The target is an HPt domain-containing protein from an unclassified Treponema.

Target sequence: MTVKEVYEQTNSDYEDAMERLGSEKLISKYLLKFMDLTDYSDMINSIQIKDWDGGFKASHNLKGIALNMSFTELARSGSELCDTMRHGAPKTDISELVSKVSSDYKTIMNILEKYKEEM

Starting binder sequence: DDDDDDVWRFIFRFLVRYFEENGADDDDFLDLLRNFSFDSDDRLIRRLKRAAREALSGGNASDEDIERELERVLSQ

This is the structural model for those sequences.
């Protein structure tokens, strides 16, 4: 599996990733590093215990990574969820937003596991 | 289509190259990926955005001239 195929299979923007990061070598390095980051699990755990400051920080970190690695869907869903916790407890039920972020994240992780295995 | 988006992409690409050339460790680069946004409150990012905007709004600066200004900000 190629770097371009990772972006295609995750409905993400390969051309944007190349413009931002400059080479497939560097993109590949940080695709693999993404698999080891704890931002997603920290976000989920913080939300479960209603630690909204922790949830905001972790989702902001996840959104930032997704934006700068050009993960289009996760950047969008992560931004929406992050905004709900910006000033403390969300004003509305966030369970659908959490499910969307989790789905987007798991889609990327499933493809990256395949990418890593096929290296 | 957004002038801020062009400045944003220029600064980010410059930082990626700068980090790569100067041997930054992976944790520093991951922090860049997490924190680099046009709405960042980070003092260094704000200074870099200002320097790039001033250089680009002048209309005559080369990419190399802009990069020299960004390097000057980073060395402070």
């Amino acid at each position: 599996m190629t770097v371009k195929e990772v972006y295609e299979q995750t409905n993400s923007d390969y051309e944007d990733a190349m413009e931002r990061l400059g080479s497939e070598k560097l993109i590949s390095k940080y695709l693999l590093k993404f698999m080891d980051l704890t931002d997603y699990s920290d976000m989920i755990n913080s939300i479960q215990i209603k630690d909204w400051d922790g949830g905001f920080k972790a989702s902001h970190n996840l959104k930032g990574i997704a934006l700068n690695m050009s993960f289009t869907e996760l950047a969008r869903s992560g931004s929406e969820l992050c905004d709900t916790m910006r000033h403390g407890a969300p004003k509305t039920d966030i369970s659908e937003l959490v499910s969307k972020v989790s789905s987007d994240y798991k889609t990327i992780m499933n493809i990256l596991e395949k990418y890593k295995e096929e290296m | 289509d957004d002038d801020d988006d062009d400045v944003w992409r220029f600064i980010f690409r410059f930082l990626v190259r700068y980090f790569e050339e100067n041997g930054a460790d992976d944790d520093d680069f991951l922090d860049l990926l997490r924190n680099f946004s046009f709405d960042s409150d980070d003092r260094l990012i704000r200074r870099l955005k200002r320097a790039a905007r001033e250089a680009l709004s002048g209309g005559n600066a080369s990419d190399e001239d802009i990069e020299r200004e960004l390097e000057r900000v980073l060395s402070q």

All structures and changes in binding described here are computational predictions rather than experimental observations.

Round 1 changes the binder from R to F at position 9 and from F to L at position 29, and scores far below the starting design. In that design, R9 in the first helix forms salt bridges with target D16 and E19, while F29 in the second packs against target L21 and Y30. The variant cannot be placed reliably on the target, so its contacts are unknown. Losing the positive charge is a plausible cause, but the replacements are not separated.

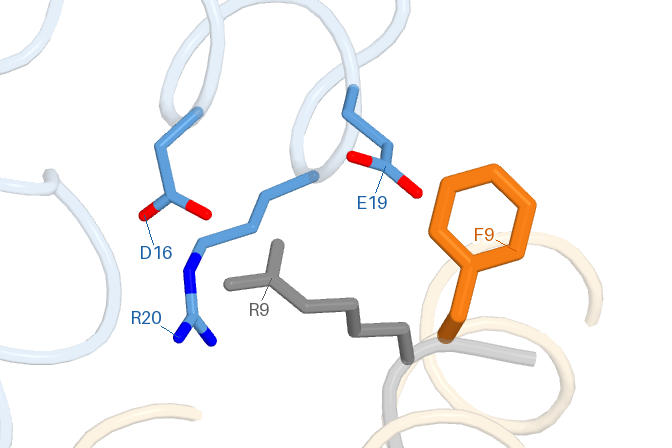
R to F at position 9 beside target D16, E19 and R20, with the variant overlaid on the earlier pose (old side chain gray, new orange, target residues blue). Here and below, any dashes link polar atoms that lie close in one sampled model; the text goes by what most predictions agree on, which may be fewer bonds.

Round 2, F to L at position 36, is disfavored by the calculation. This binder loop residue makes a backbone hydrogen bond to target N68 with either side chain, so the contacts do not explain the decline.

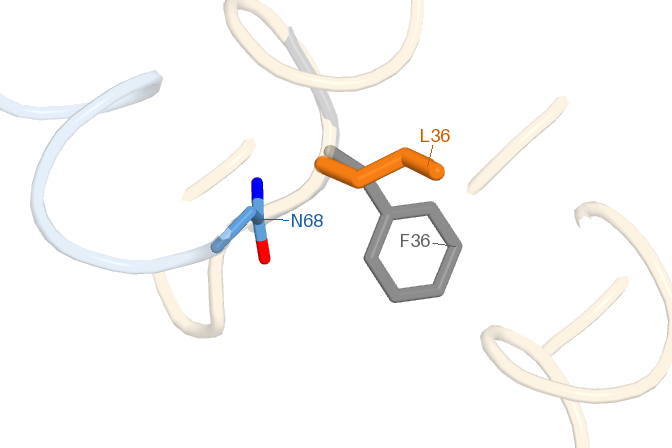
F to L at position 36, with target N68.

In round 3, L to M at position 33 scores above the starting design and becomes the running best. Like leucine, methionine at this second-helix position packs against target Y30, I65 and M69 and keeps a backbone hydrogen bond to N68. It also packs against N68, and binder D26 gains packing with target Y30. The longer, flexible side chain probably fits this largely hydrophobic patch more closely.

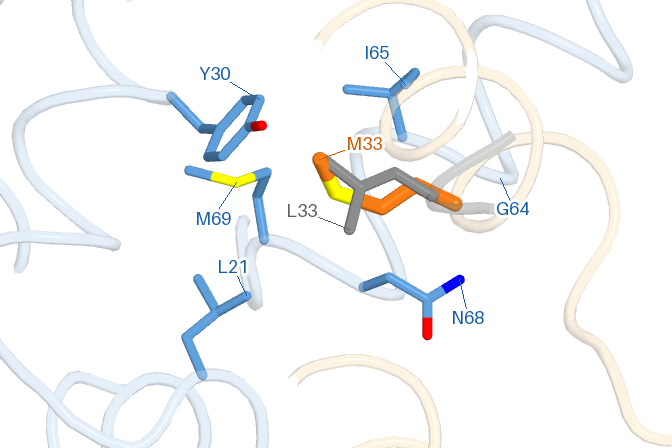
L to M at position 33, with target L21, Y30, G64, I65, N68 and M69.

Round 4 combines F to M at position 12 with A to V at position 55 and scores level with the running best, so neither is kept. In the binder's first helix, M12 retains the packing of F12 against target R20 and N68 but loses L21. Position 55, in the third helix, has no persistent target contact in either form.

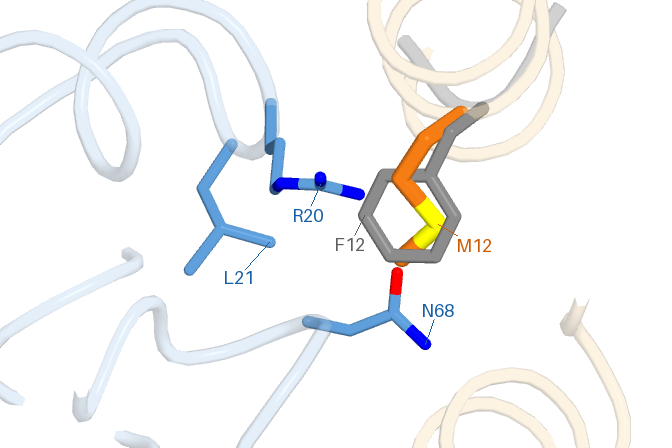
F to M at position 12, with target R20, L21 and N68.

The calculation is indifferent to round 5, F to Y at position 29, and the running best stands. The ring still packs against target Y30 but exchanges L21 for L26, while binder R13 gains contact with target G22. The added hydroxyl finds no hydrogen-bond partner on the target.

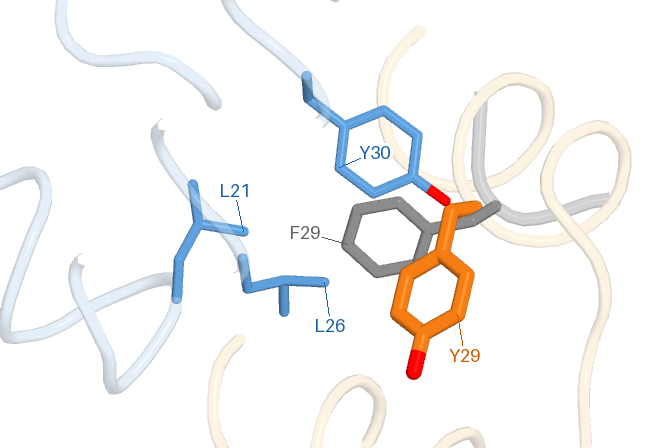
F to Y at position 29, with target L21, L26 and Y30.

Round 6 pairs D to E at position 26 with F to Q at position 29 and scores below the running best. Binder D26, in the second helix, forms salt bridges with target K29 and K33 and both hydrogen-bonds and packs with Y30; the longer E26 holds only K33. Binder Q29 keeps its packing on target Y30 and hydrogen-bonds to K29 and Y30, but loses L21. These bonds and new contacts from binder E20 and L30 apparently fail to compensate, though either replacement could be responsible.

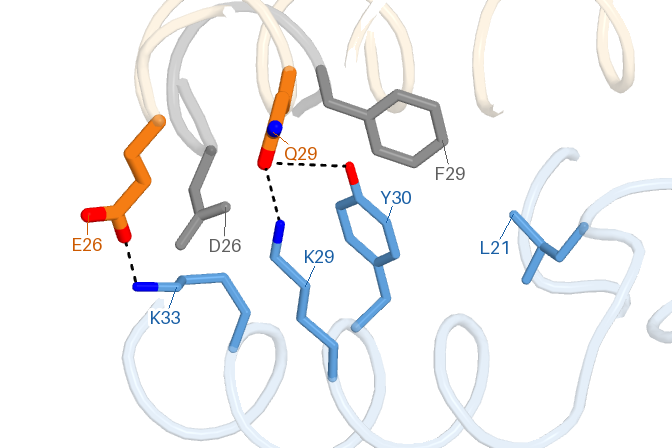
D to E at position 26 and F to Q at position 29, with target L21, K29, Y30 and K33.

Round 7, F to L at position 29 with S to T at position 37, is favored by the calculation and becomes the running best. Binder L29 keeps target Y30 and gives up L21. In the loop, S37 only grazes target L67, whereas T37, with its extra methyl group, packs against H60. Binder D39 gains a hydrogen bond to that histidine, and binder R13 and D26 gain packing with target G22 and K29, respectively. Credit cannot be divided, but the tolerance of L29 here points to position 9 as the likelier problem in round 1.

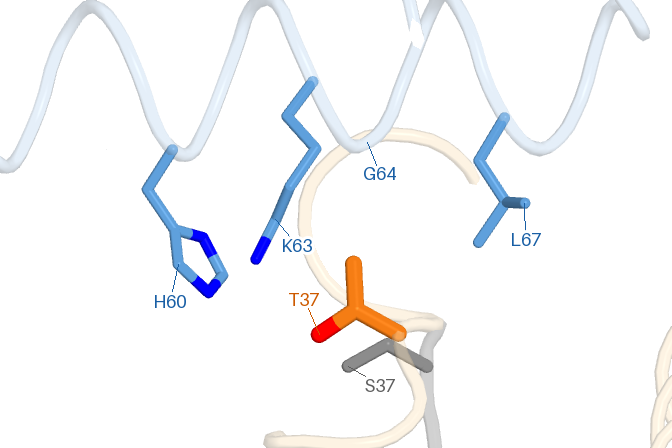
S to T at position 37, with target H60, K63, G64 and L67.

With V to L at position 7 and I to V at position 11, round 8 scores above the running best and replaces it. Neither first-helix position has a lasting target contact before or after, although binder M33 now also packs against target L21. An indirect adjustment of the binder's helices is possible, but the contacts do not establish a cause.

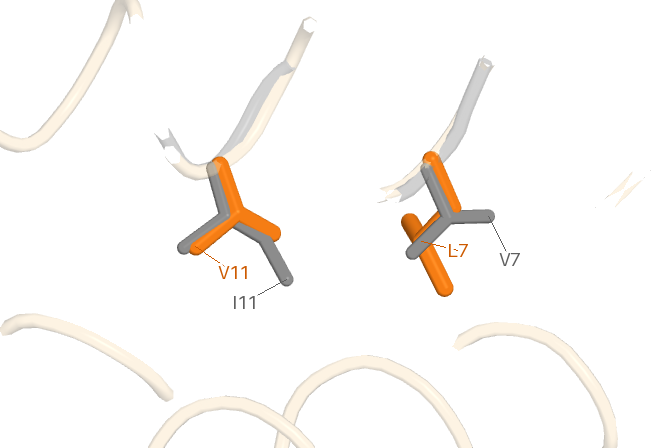
V to L at position 7 and I to V at position 11, with no target residue close enough to draw.

Round 9 tests F to M at position 12 alongside R to P at position 43, and scores about the same as the running best, which is retained. Binder M12 again keeps target R20 and N68 while losing L21, and binder R13 loses L21 too. Position 43, in the third helix, makes no sustained target contact as arginine or proline.

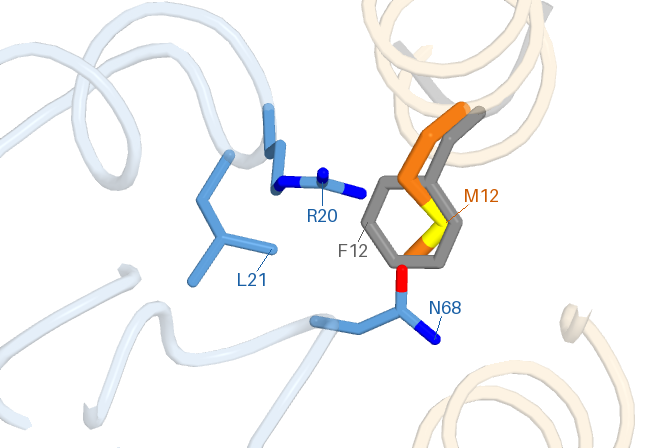
F to M at position 12, with target R20, L21 and N68.

Round 10, R to W at position 9 with D to T at position 39, is strongly disfavored by the calculation. Binder W9 packs against target R20, L67 and N68 but cannot form the salt bridges to D16 and E19. In the binder's loop, D39 hydrogen-bonds to target H60 and forms salt bridges with K63 and R86, whereas T39 merely brushes the latter pair. Binder R13 and E20 also lose packing. The lost charge pairing probably outweighs any relief from the like charges nearby, target R20 at position 9 and target D83 at position 39.

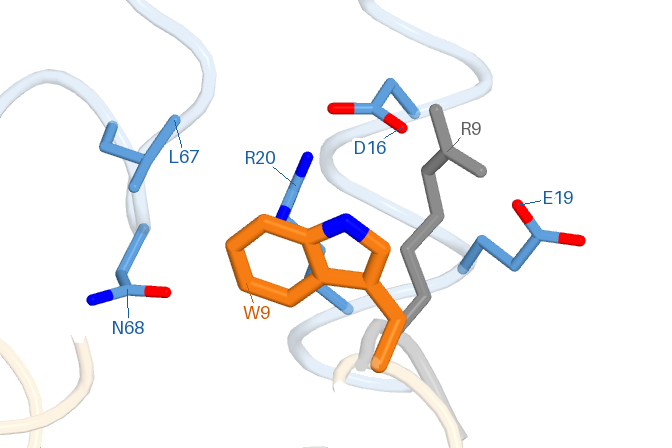
R to W at position 9, with target D16, E19, R20, L67 and N68.

In round 11, V to A at position 16 scores below the running best. Binder V16, in the first helix, lightly touches target R20, L21 and L26, and alanine reaches only R20. Binder R13 also shifts its packing from target L21 to E19. Slight as its contacts are, valine may help fill the space beside the target's leucines.

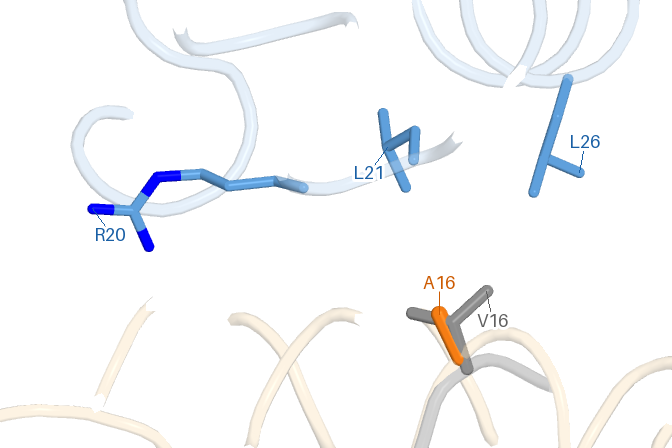
V to A at position 16, with target R20, L21 and L26.

Round 12 introduces R to Q at position 9 and R to H at position 34, and falls far below the running best. Binder Q9 hydrogen-bonds to target D16 and packs against R20, but loses the salt bridges to D16 and E19. In the second helix, H34 trades the salt bridge with target D39 for a hydrogen bond, keeping N61 but losing I65. Binder D26 also loses its side-chain contacts with target Y30. Shorter, largely neutral residues appear to be poor substitutes opposite these carboxylates, though their separate effects are unknown.

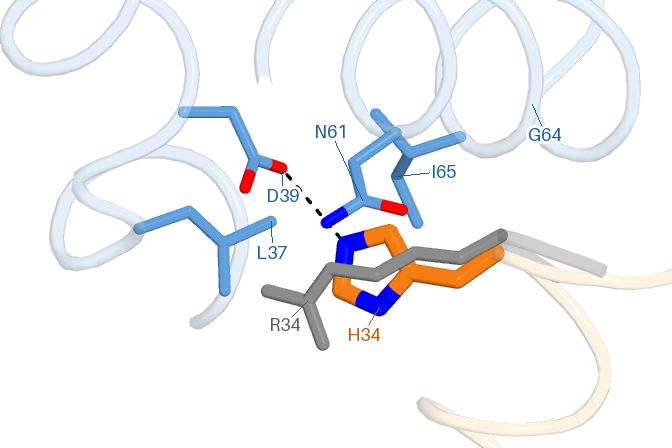
R to H at position 34, with target L37, D39, N61, G64 and I65.

Round 13, L to P at position 30 with R to K at position 34, is heavily disfavored by the calculation. Binder K34 preserves the salt bridge to target D39 and the packing against N61 and I65. Binder L30 packs against target Y30 and L37, but P30 only skims K33 and L37. Binder D26 loses its bonds to target K29 and Y30, which binder E20 takes up. Proline is the likelier cause, since it removes packing and can distort the second helix, but lysine is not tested alone.

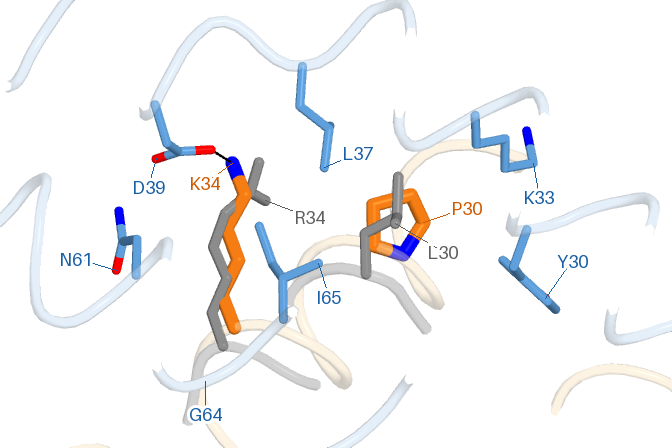
R to K at position 34 and L to P at position 30, with target Y30, K33, L37, D39, N61, G64 and I65.

Round 14 applies F to L at position 36 to the current running best and scores far below it. The backbone hydrogen bond to target N68 again survives, but binder R13 and M33 lose target L21, and binder E20 loses L26. The ring may support the binder's own structure, an inference that the direct contacts cannot confirm.

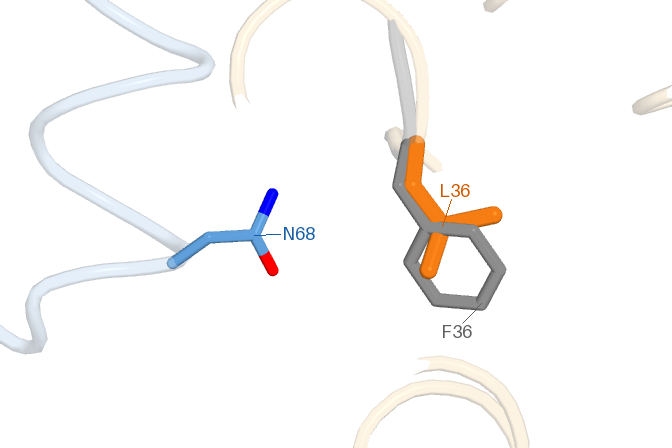
F to L at position 36, with target N68.

In round 15, E to D at position 20 together with F to L at position 36 is strongly disfavored by the calculation. Binder E20, in the first helix, packs against target L26, while the shorter D20 makes no stable contact. Binder L36 keeps its backbone bond to target N68, and binder R13 and M33 again lose target L21. Since L36 alone produces a large drop, the result says little about D20.

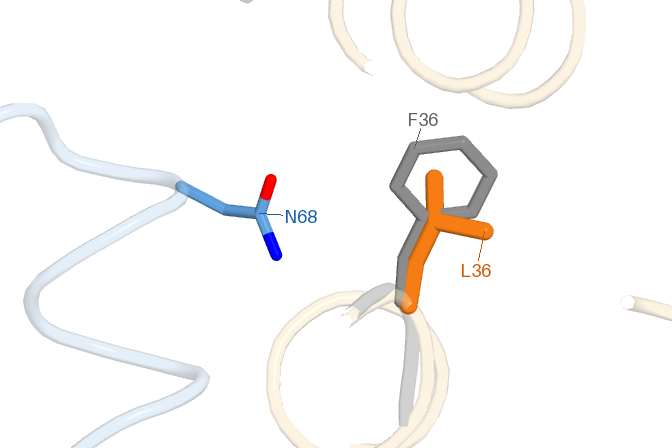
F to L at position 36, with target N68.

Round 16 joins V to A at position 16 with E to D at position 20 and scores below the running best. Binder A16 has only faint contact with target R20 and L21, D20 loses target L26, and binder R13 loses target L21 and G22. The decline resembles that for A16 alone, so no separate penalty for D20 is established.

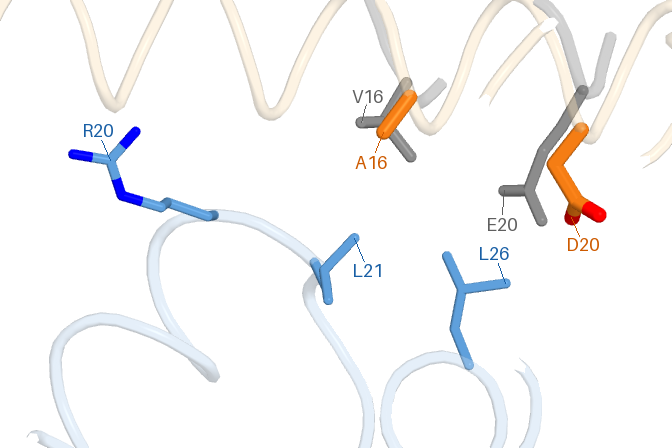
V to A at position 16 and E to D at position 20, with target R20, L21 and L26.

The overall best is the round 8 design, which scores far above the start and has a confidently predicted interface. It carries V to L at position 7, I to V at position 11, F to L at position 29, L to M at position 33 and S to T at position 37.

Final binder sequence: DDDDDDLWRFVFRFLVRYFEENGADDDDLLDLMRNFTFDSDDRLIRRLKRAAREALSGGNASDEDIERELERVLSQ

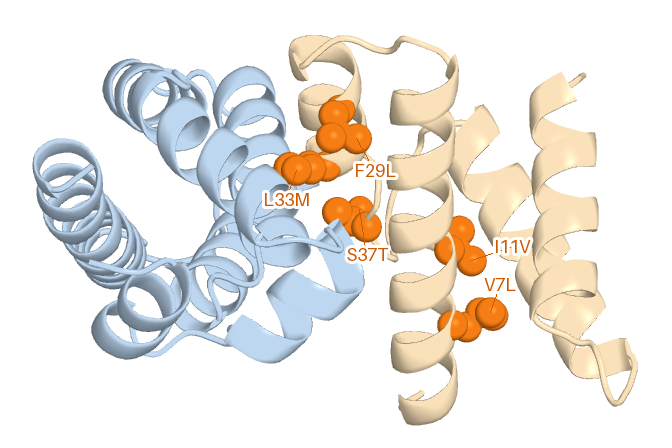
The final complex, with the target pale blue, the binder pale orange and side chains that differ from the start as orange spheres.

For this target, the predictions favor a hydrophobic center bordered by complementary charges. Methionine at binder position 33, the only replacement to improve the design on its own, spans target L21, Y30, I65, N68 and M69. Around it, the favored design has leucine at position 30 against target Y30 and L37, valine rather than alanine at 16, and phenylalanine rather than leucine at 36. Positions 12 and 29 appear more tolerant, accepting F or M and F, Y or L, respectively.

The favored charges are positive at binder position 9, facing target D16 and E19, and at 34, facing target D39. They are negative at binder position 26, facing target K29 and K33, and at 39, facing target K63 and R86. This pattern rests on contacts and paired replacements rather than isolated tests. The predictions argue against neutralizing these charges, placing proline at position 30, or shrinking the side chains at 16 and 36, even where direct contact with the target looks slight.